Researcher: The target is UDP-N-acetylmuramate--L-alanine ligase from Candidatus Oscillibacter excrementigallinarum, possibly a single domain of it: MAKELPYKRVVLAFQPHTYSRTAKLFDRFVEELKLADAAIVAEIYAARETNTIGISSGDLCKKVPGSVYCSNLEQVTDRLRAIAQPGDLVLTVGAGDIYRAGEALLKE

The starting minibinder is: QNPNIYVVSFRYPEPSEYADGGGITYRIEYKIPGPVNKRGEIDIVVVPEDDEDAEDEIQLRLLKEQRAIAVEALPEALEQQ

Modeller: Every structure and binding outcome here comes from computation, not experiment.

Researcher: Tell me what the binder mutations S9N and R11I do to predicted affinity.

Modeller: They lower it. On the binder's first strand, N9 keeps serine's hydrogen bond to target T92 and adds one to the backbone of target Y99, while I11 lies against Y99 as arginine does. Those contacts don't explain the drop.

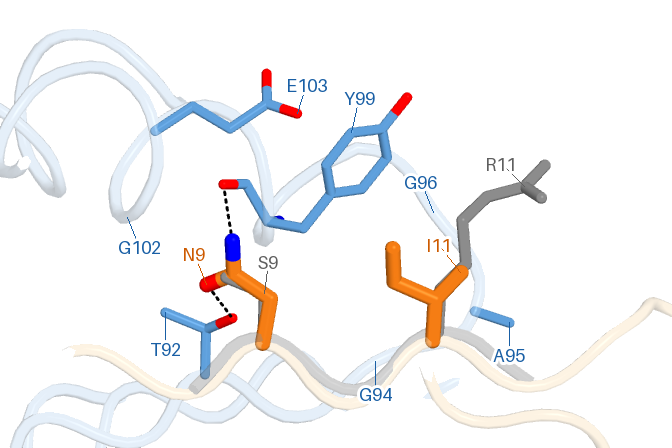
S9N and R11I near target T92 and Y99, with old side chains gray, new ones orange and target residues blue. Only one of the repeated predictions is pictured each time, with dashes for its possible hydrogen bonds; the description keeps to bonds found in a majority of the models.

Researcher: Do Y12N and A70Y strengthen binding?

Modeller: No, predicted binding gets far weaker, and no reliable pose emerges. In the running best, loop residue Y12 covers target H17, G94 and A95, and helix residue A70 meets target L89. Losing the first ring or crowding the second site could be responsible.

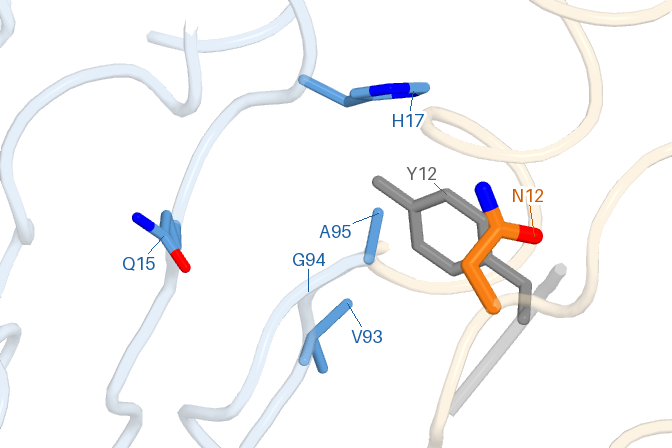
Y12N beside target H17, G94 and A95.

Researcher: If a variant with Q59E and K64E were built, would it beat the running best?

Modeller: Probably not; it is predicted to fall short. These helix mutations form salt bridges with target R21 and R28, respectively. But E59 loses glutamine's hydrogen bond to the target H17 backbone, and E64 puts negative charge beside target E32, which may outweigh the gains.

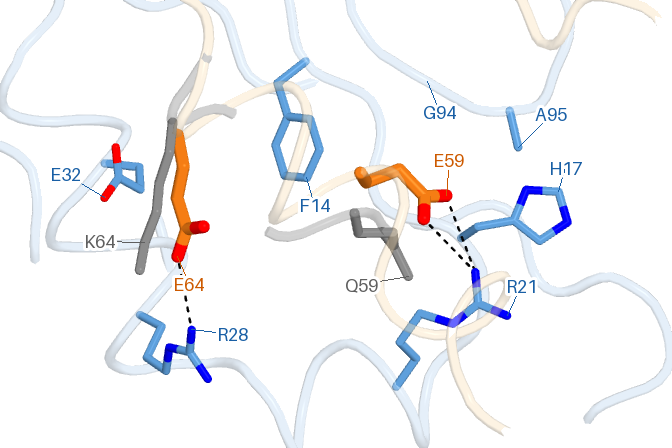
Q59E and K64E among target H17, R21, R28 and E32.

Researcher: Rank P33S against the running best.

Modeller: They look equivalent in the prediction. The loop proline rests on target E103 and L106, whereas serine only grazes L106, so that packing seems dispensable.

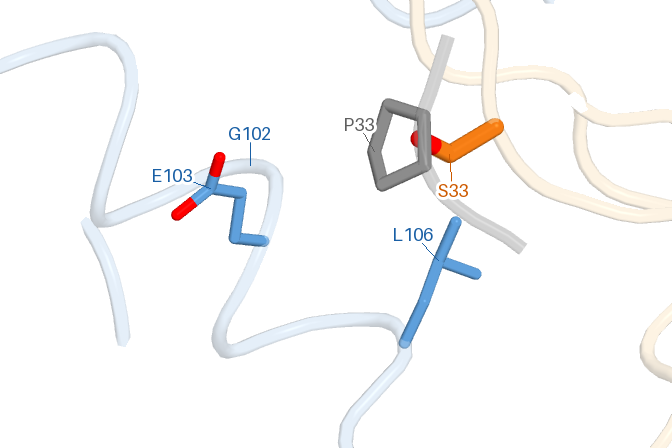
P33S near target E103 and L106.

Researcher: What does V7Y do to affinity?

Modeller: It lowers predicted affinity. The strand valine sits against target G102 and L106. Tyrosine keeps these, reaches target V90, and hydrogen-bonds to target T92 and the Y99 backbone. The added contacts don't account for a loss, though the ring may be too bulky here.

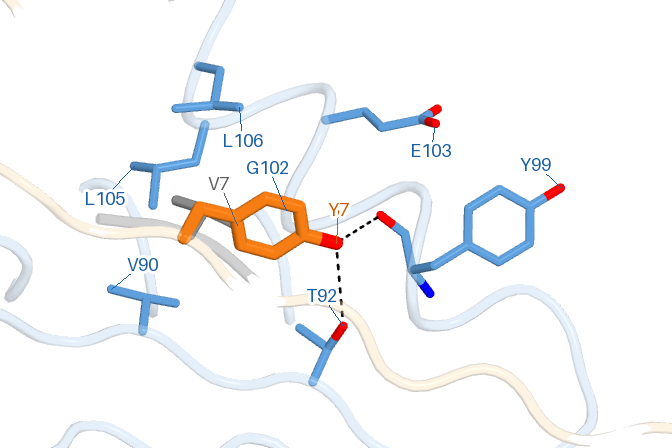
V7Y among target T92, Y99, G102 and L106.

Researcher: Do F10L and Q66E tighten binding?

Modeller: No, modelled binding weakens. On the strand, L10 still touches target V93 but loses the backbone hydrogen bond to target G94. On the helix, E66 meets target L91 as glutamine does, now setting a charge against a nonpolar side chain. Either change could be costly.

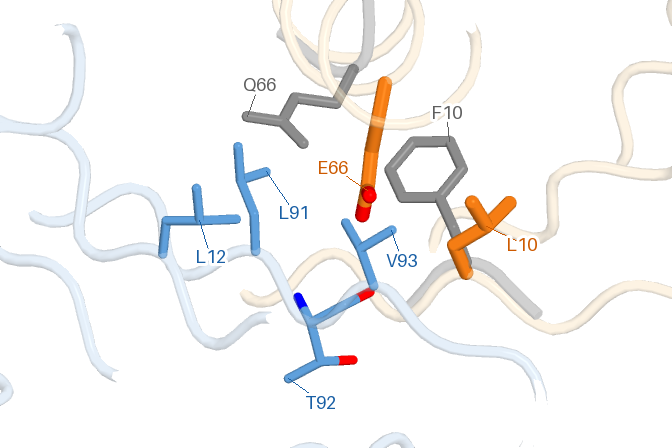
F10L and Q66E near target L91, T92 and V93.

Researcher: Would L62Y with L74V outdo the running best?

Modeller: Probably not; the prediction falls far short. These helix leucines lie on target V93 and L5, respectively, and neither replacement keeps a stable contact. Tyrosine may be too large and valine too short, but their effects can't be separated.

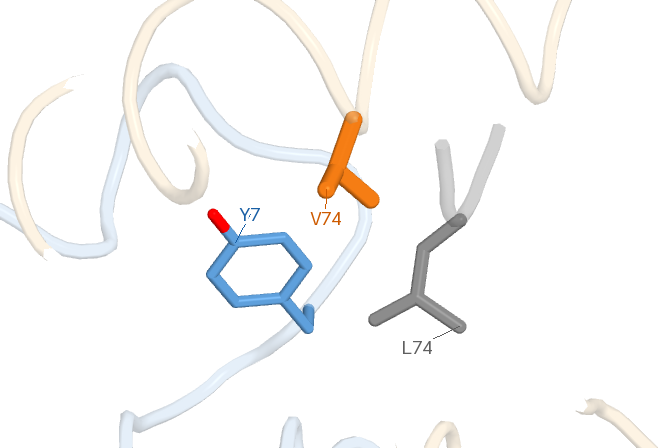
L74V near target Y7, with the old binder laid onto the new pose.

Researcher: Which binds more strongly, A70K or the running best?

Modeller: The running best, by prediction. Lysine leaves alanine's spot on target L89 for target E4, and nearby binder residues Q66 and R67 lose their hold on target L91 and V10. This suggests that the helix needs a small residue here to sit properly.

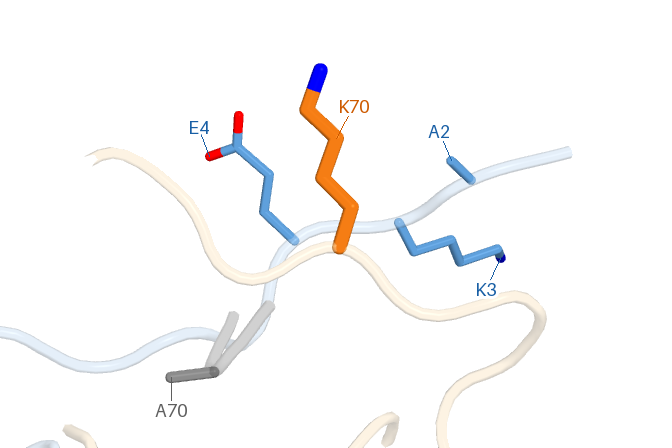
A70K near target K3 and E4, with the old binder laid onto the new pose.

Researcher: Tell me what L63Q and A70R do to affinity.

Modeller: They lower predicted affinity sharply, leaving no dependable pose. Helix residue L63 normally nestles against target F14, F29 and E32, a largely aromatic patch that should suit glutamine poorly. Arginine also adds bulk by target L89, so both mutations are suspects.

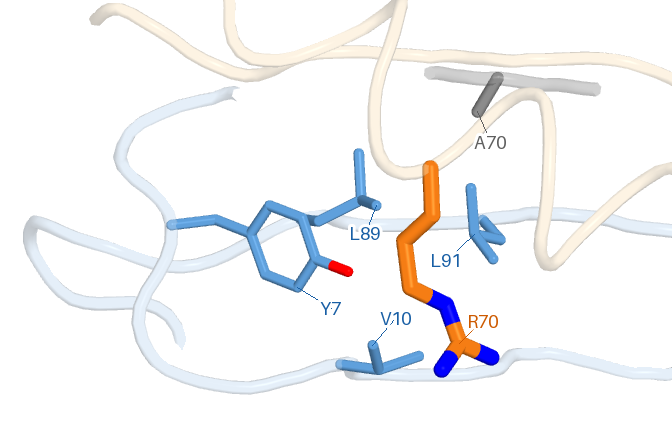
A70R near target V10, L89 and L91, with the variant laid onto the earlier design's pose.

Researcher: Do R11I and Q66S strengthen binding?

Modeller: Yes, predicted binding strengthens, and this becomes the running best. I11 stays on target Y99, while the shorter S66 only brushes target L91 and V93. Binder L63 gains target L12, and binder E57 forms a salt bridge with target R28. Serine may let the helix settle, but neither mutation is isolated, and R11I also appears in the weaker S9N variant.

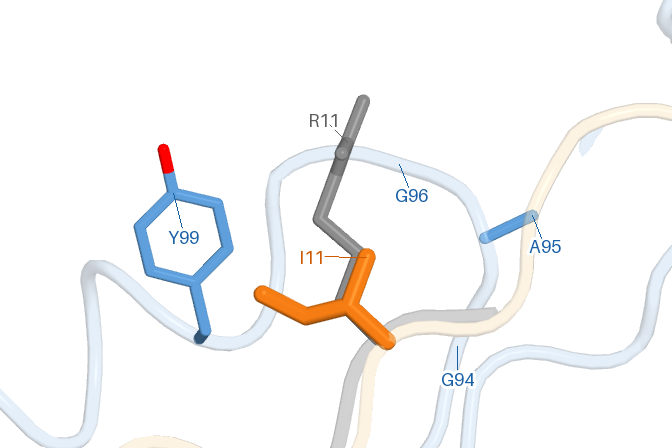
R11I beside target A95 and Y99.

Researcher: If E57R with L63M were built, would it come out ahead?

Modeller: Probably not; it is predicted to be far weaker, with no trustworthy pose. Arginine replaces the helix glutamate paired with target R28, inviting repulsion. Methionine is nonpolar but may not match leucine's fit against target L12, F14 and F29.

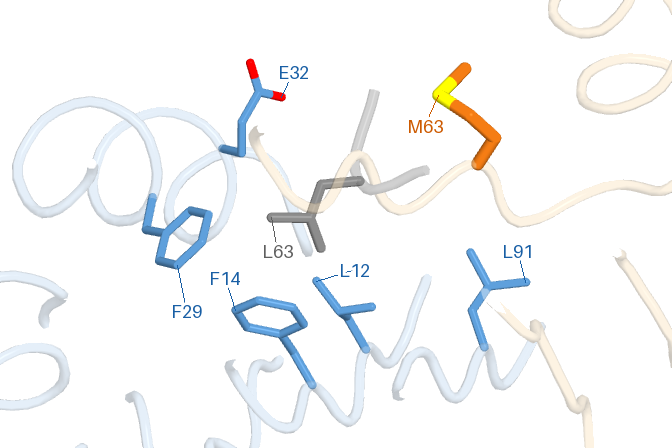
L63M among target L12, F14 and F29, with the variant laid onto the earlier design's pose.

Researcher: Rank Y6P with Y12D against the running best.

Modeller: They are predicted to be about even, so the running best stays. Proline has no amide hydrogen, and this strand position loses its backbone bond to target D88, though it keeps the one to V90 and touches target Y7, D88 and L89. D12 retains only target A95. The contacts don't show why these losses are tolerated.

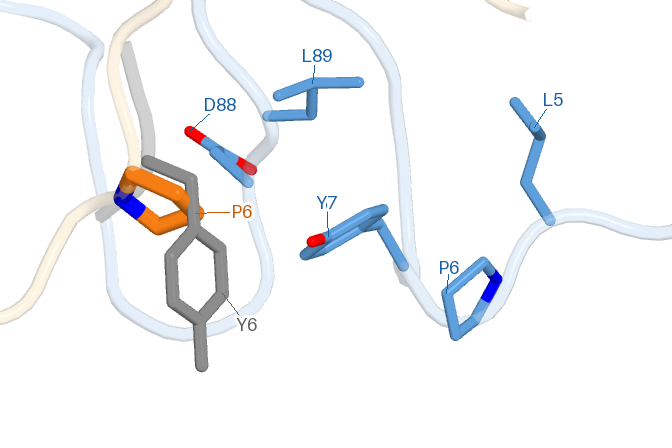
Y6P near target Y7, D88 and L89.

Researcher: What do Q59Y and V71M do to affinity?

Modeller: They leave predicted affinity about unchanged, and neither is kept. On the helix, Y59 still hydrogen-bonds to target H17 and trades packing on target F29 for R21. M71 adds target L5 to valine's contact with Y7. Binder D53 and E55 lose touch with R21, perhaps offsetting any gain.

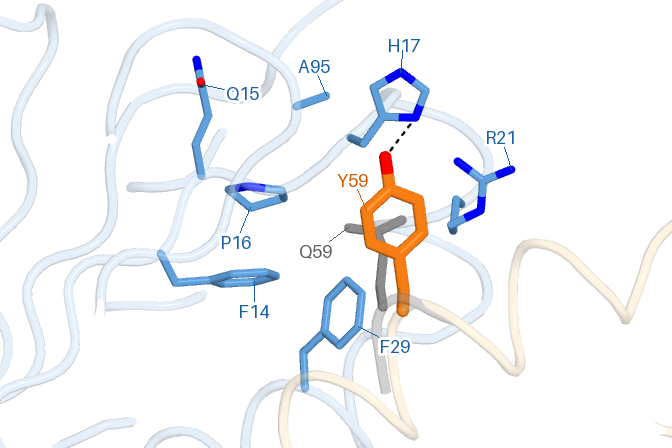
Q59Y near target H17, R21 and F29.

Researcher: Do E52L and E57L strengthen binding?

Modeller: Yes, the prediction improves, making this the running best. Both glutamates give up salt bridges to target R28. L52, in a loop, skims target K24, L25 and R28, and L57 has no lasting contact. Binder S9 and R67 gain hydrogen bonds to the backbone of target Y99 and L35, respectively. The benefit may be indirect, and those salt bridges appear unnecessary.

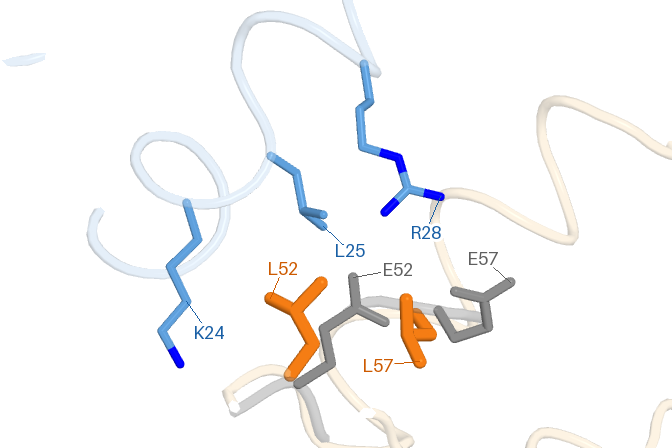
E52L and E57L near target K24, L25 and R28.

Researcher: Would V7M with V8I beat the running best?

Modeller: Probably not; it is expected to bind more weakly. M7 trades target L106 for L105, and I8 keeps the backbone pairing with target V90 and T92. Binder S9 loses its bond to the target Y99 backbone. As with V7Y, extra bulk may sit badly on this strand, although V8I could contribute.

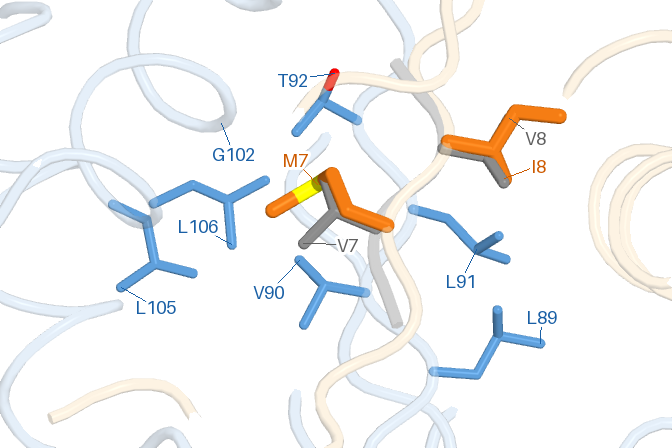
V7M and V8I near target V90, T92, L105 and L106.

Researcher: Rank S16I against the running best.

Modeller: The variant appears stronger in the prediction and becomes the running best. Neither side chain, on the binder's second strand, makes a steady target contact, so contacts don't explain it. Isoleucine favors strands and might stabilize the binder's fold.

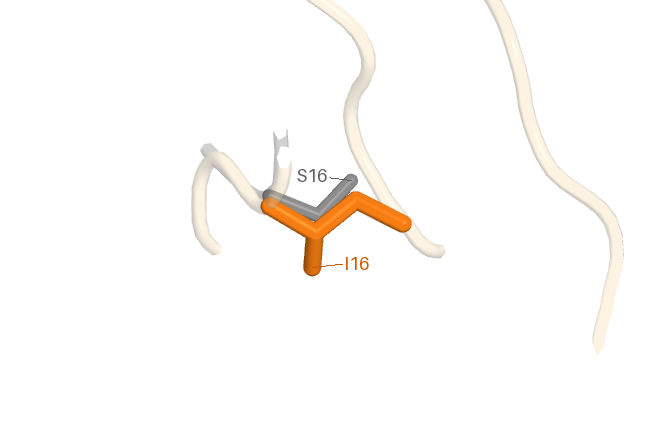
S16I, with no target residue close enough to draw.

Researcher: Tell me what R67I does to affinity.

Modeller: It lowers predicted affinity. Both side chains reach from the helix to target V10, but binder Y12 loses its hydrogen bond to target H17 and binder P75 leaves target K3. Arginine's length and flexibility may help seat the helix.

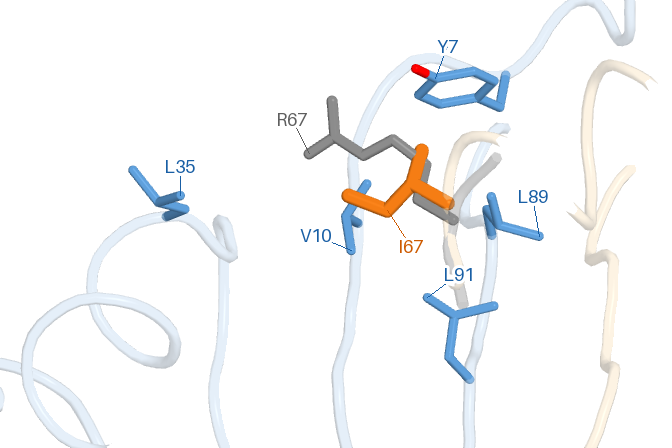
R67I near target V10, L35 and L89.

Researcher: Does Y6P alone strengthen binding?

Modeller: No, predicted binding gets far weaker, and the pose shifts. Tyrosine's packing on target L5, P6, Y7 and L89 disappears, along with the backbone bond to target D88. Since Y6P with Y12D is neutral on an earlier running best, its cost seems to depend on the rest of the binder.

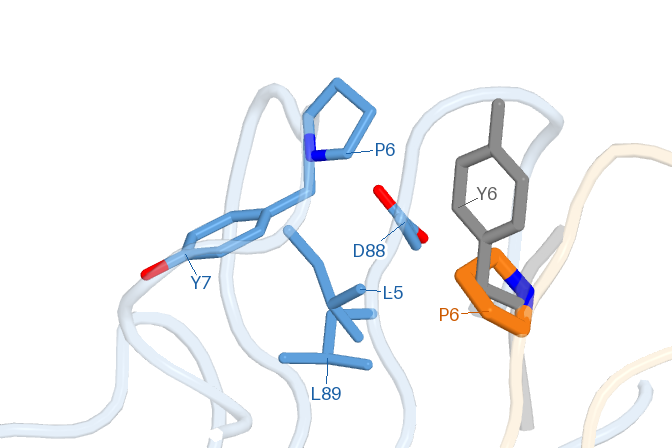
Y6P beside target L5, P6, Y7, D88 and L89.

Researcher: Which design is best overall?

Modeller: The one carrying R11I, Q66S, E52L, E57L and S16I, which has a confidently modelled interface and is predicted to bind far better than the start: QNPNIYVVSFIYPEPIEYADGGGITYRIEYKIPGPVNKRGEIDIVVVPEDDLDAEDLIQLRLLKESRAIAVEALPEALEQQ

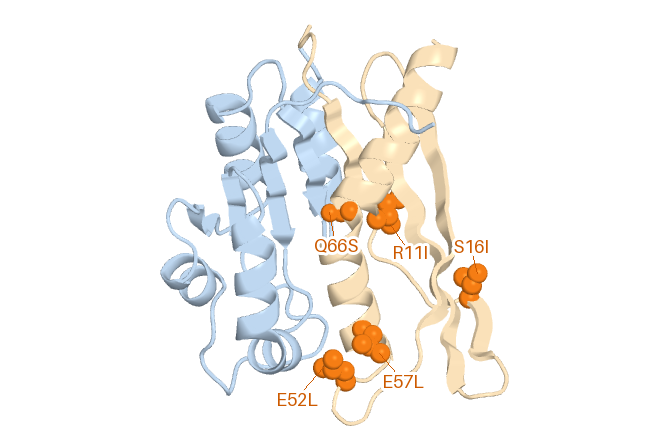
The final complex, with the target pale blue, the binder pale orange and side chains that differ from the start as orange spheres.

Researcher: What does this target want from a binder?

Modeller: The predictions favor a strand paired with the target's backbone from G87 to T92, and a helix covering the neighboring nonpolar surface. On the binder strand, they favor aromatic Y6 against target L5, Y7 and L89, compact valine at 7, and S9 hydrogen-bonding to target T92 and Y99. Binder F10 and I11 lie on target V93 and Y99, though neither is tested alone.

On the helix, they favor leucines at 60, 62, 63 and 74, especially L63 against target F14 and F29, although the evidence comes from paired mutations and L60 is never varied. Position 70 appears to need a small side chain, 66 accepts one, and 67 prefers arginine to isoleucine. Binder Q59 hydrogen-bonds to target H17, and binder D53 and D56 supply acids for target R21, with D56 also reaching K24.

The predictions argue against bulk at 7 or 70, polarity at 63 and proline at 6, and more tentatively against like charges facing target E32 or R28. Extra salt bridges or hydrogen bonds don't guarantee a predicted gain, while a change away from the interface, such as S16I, can bring one.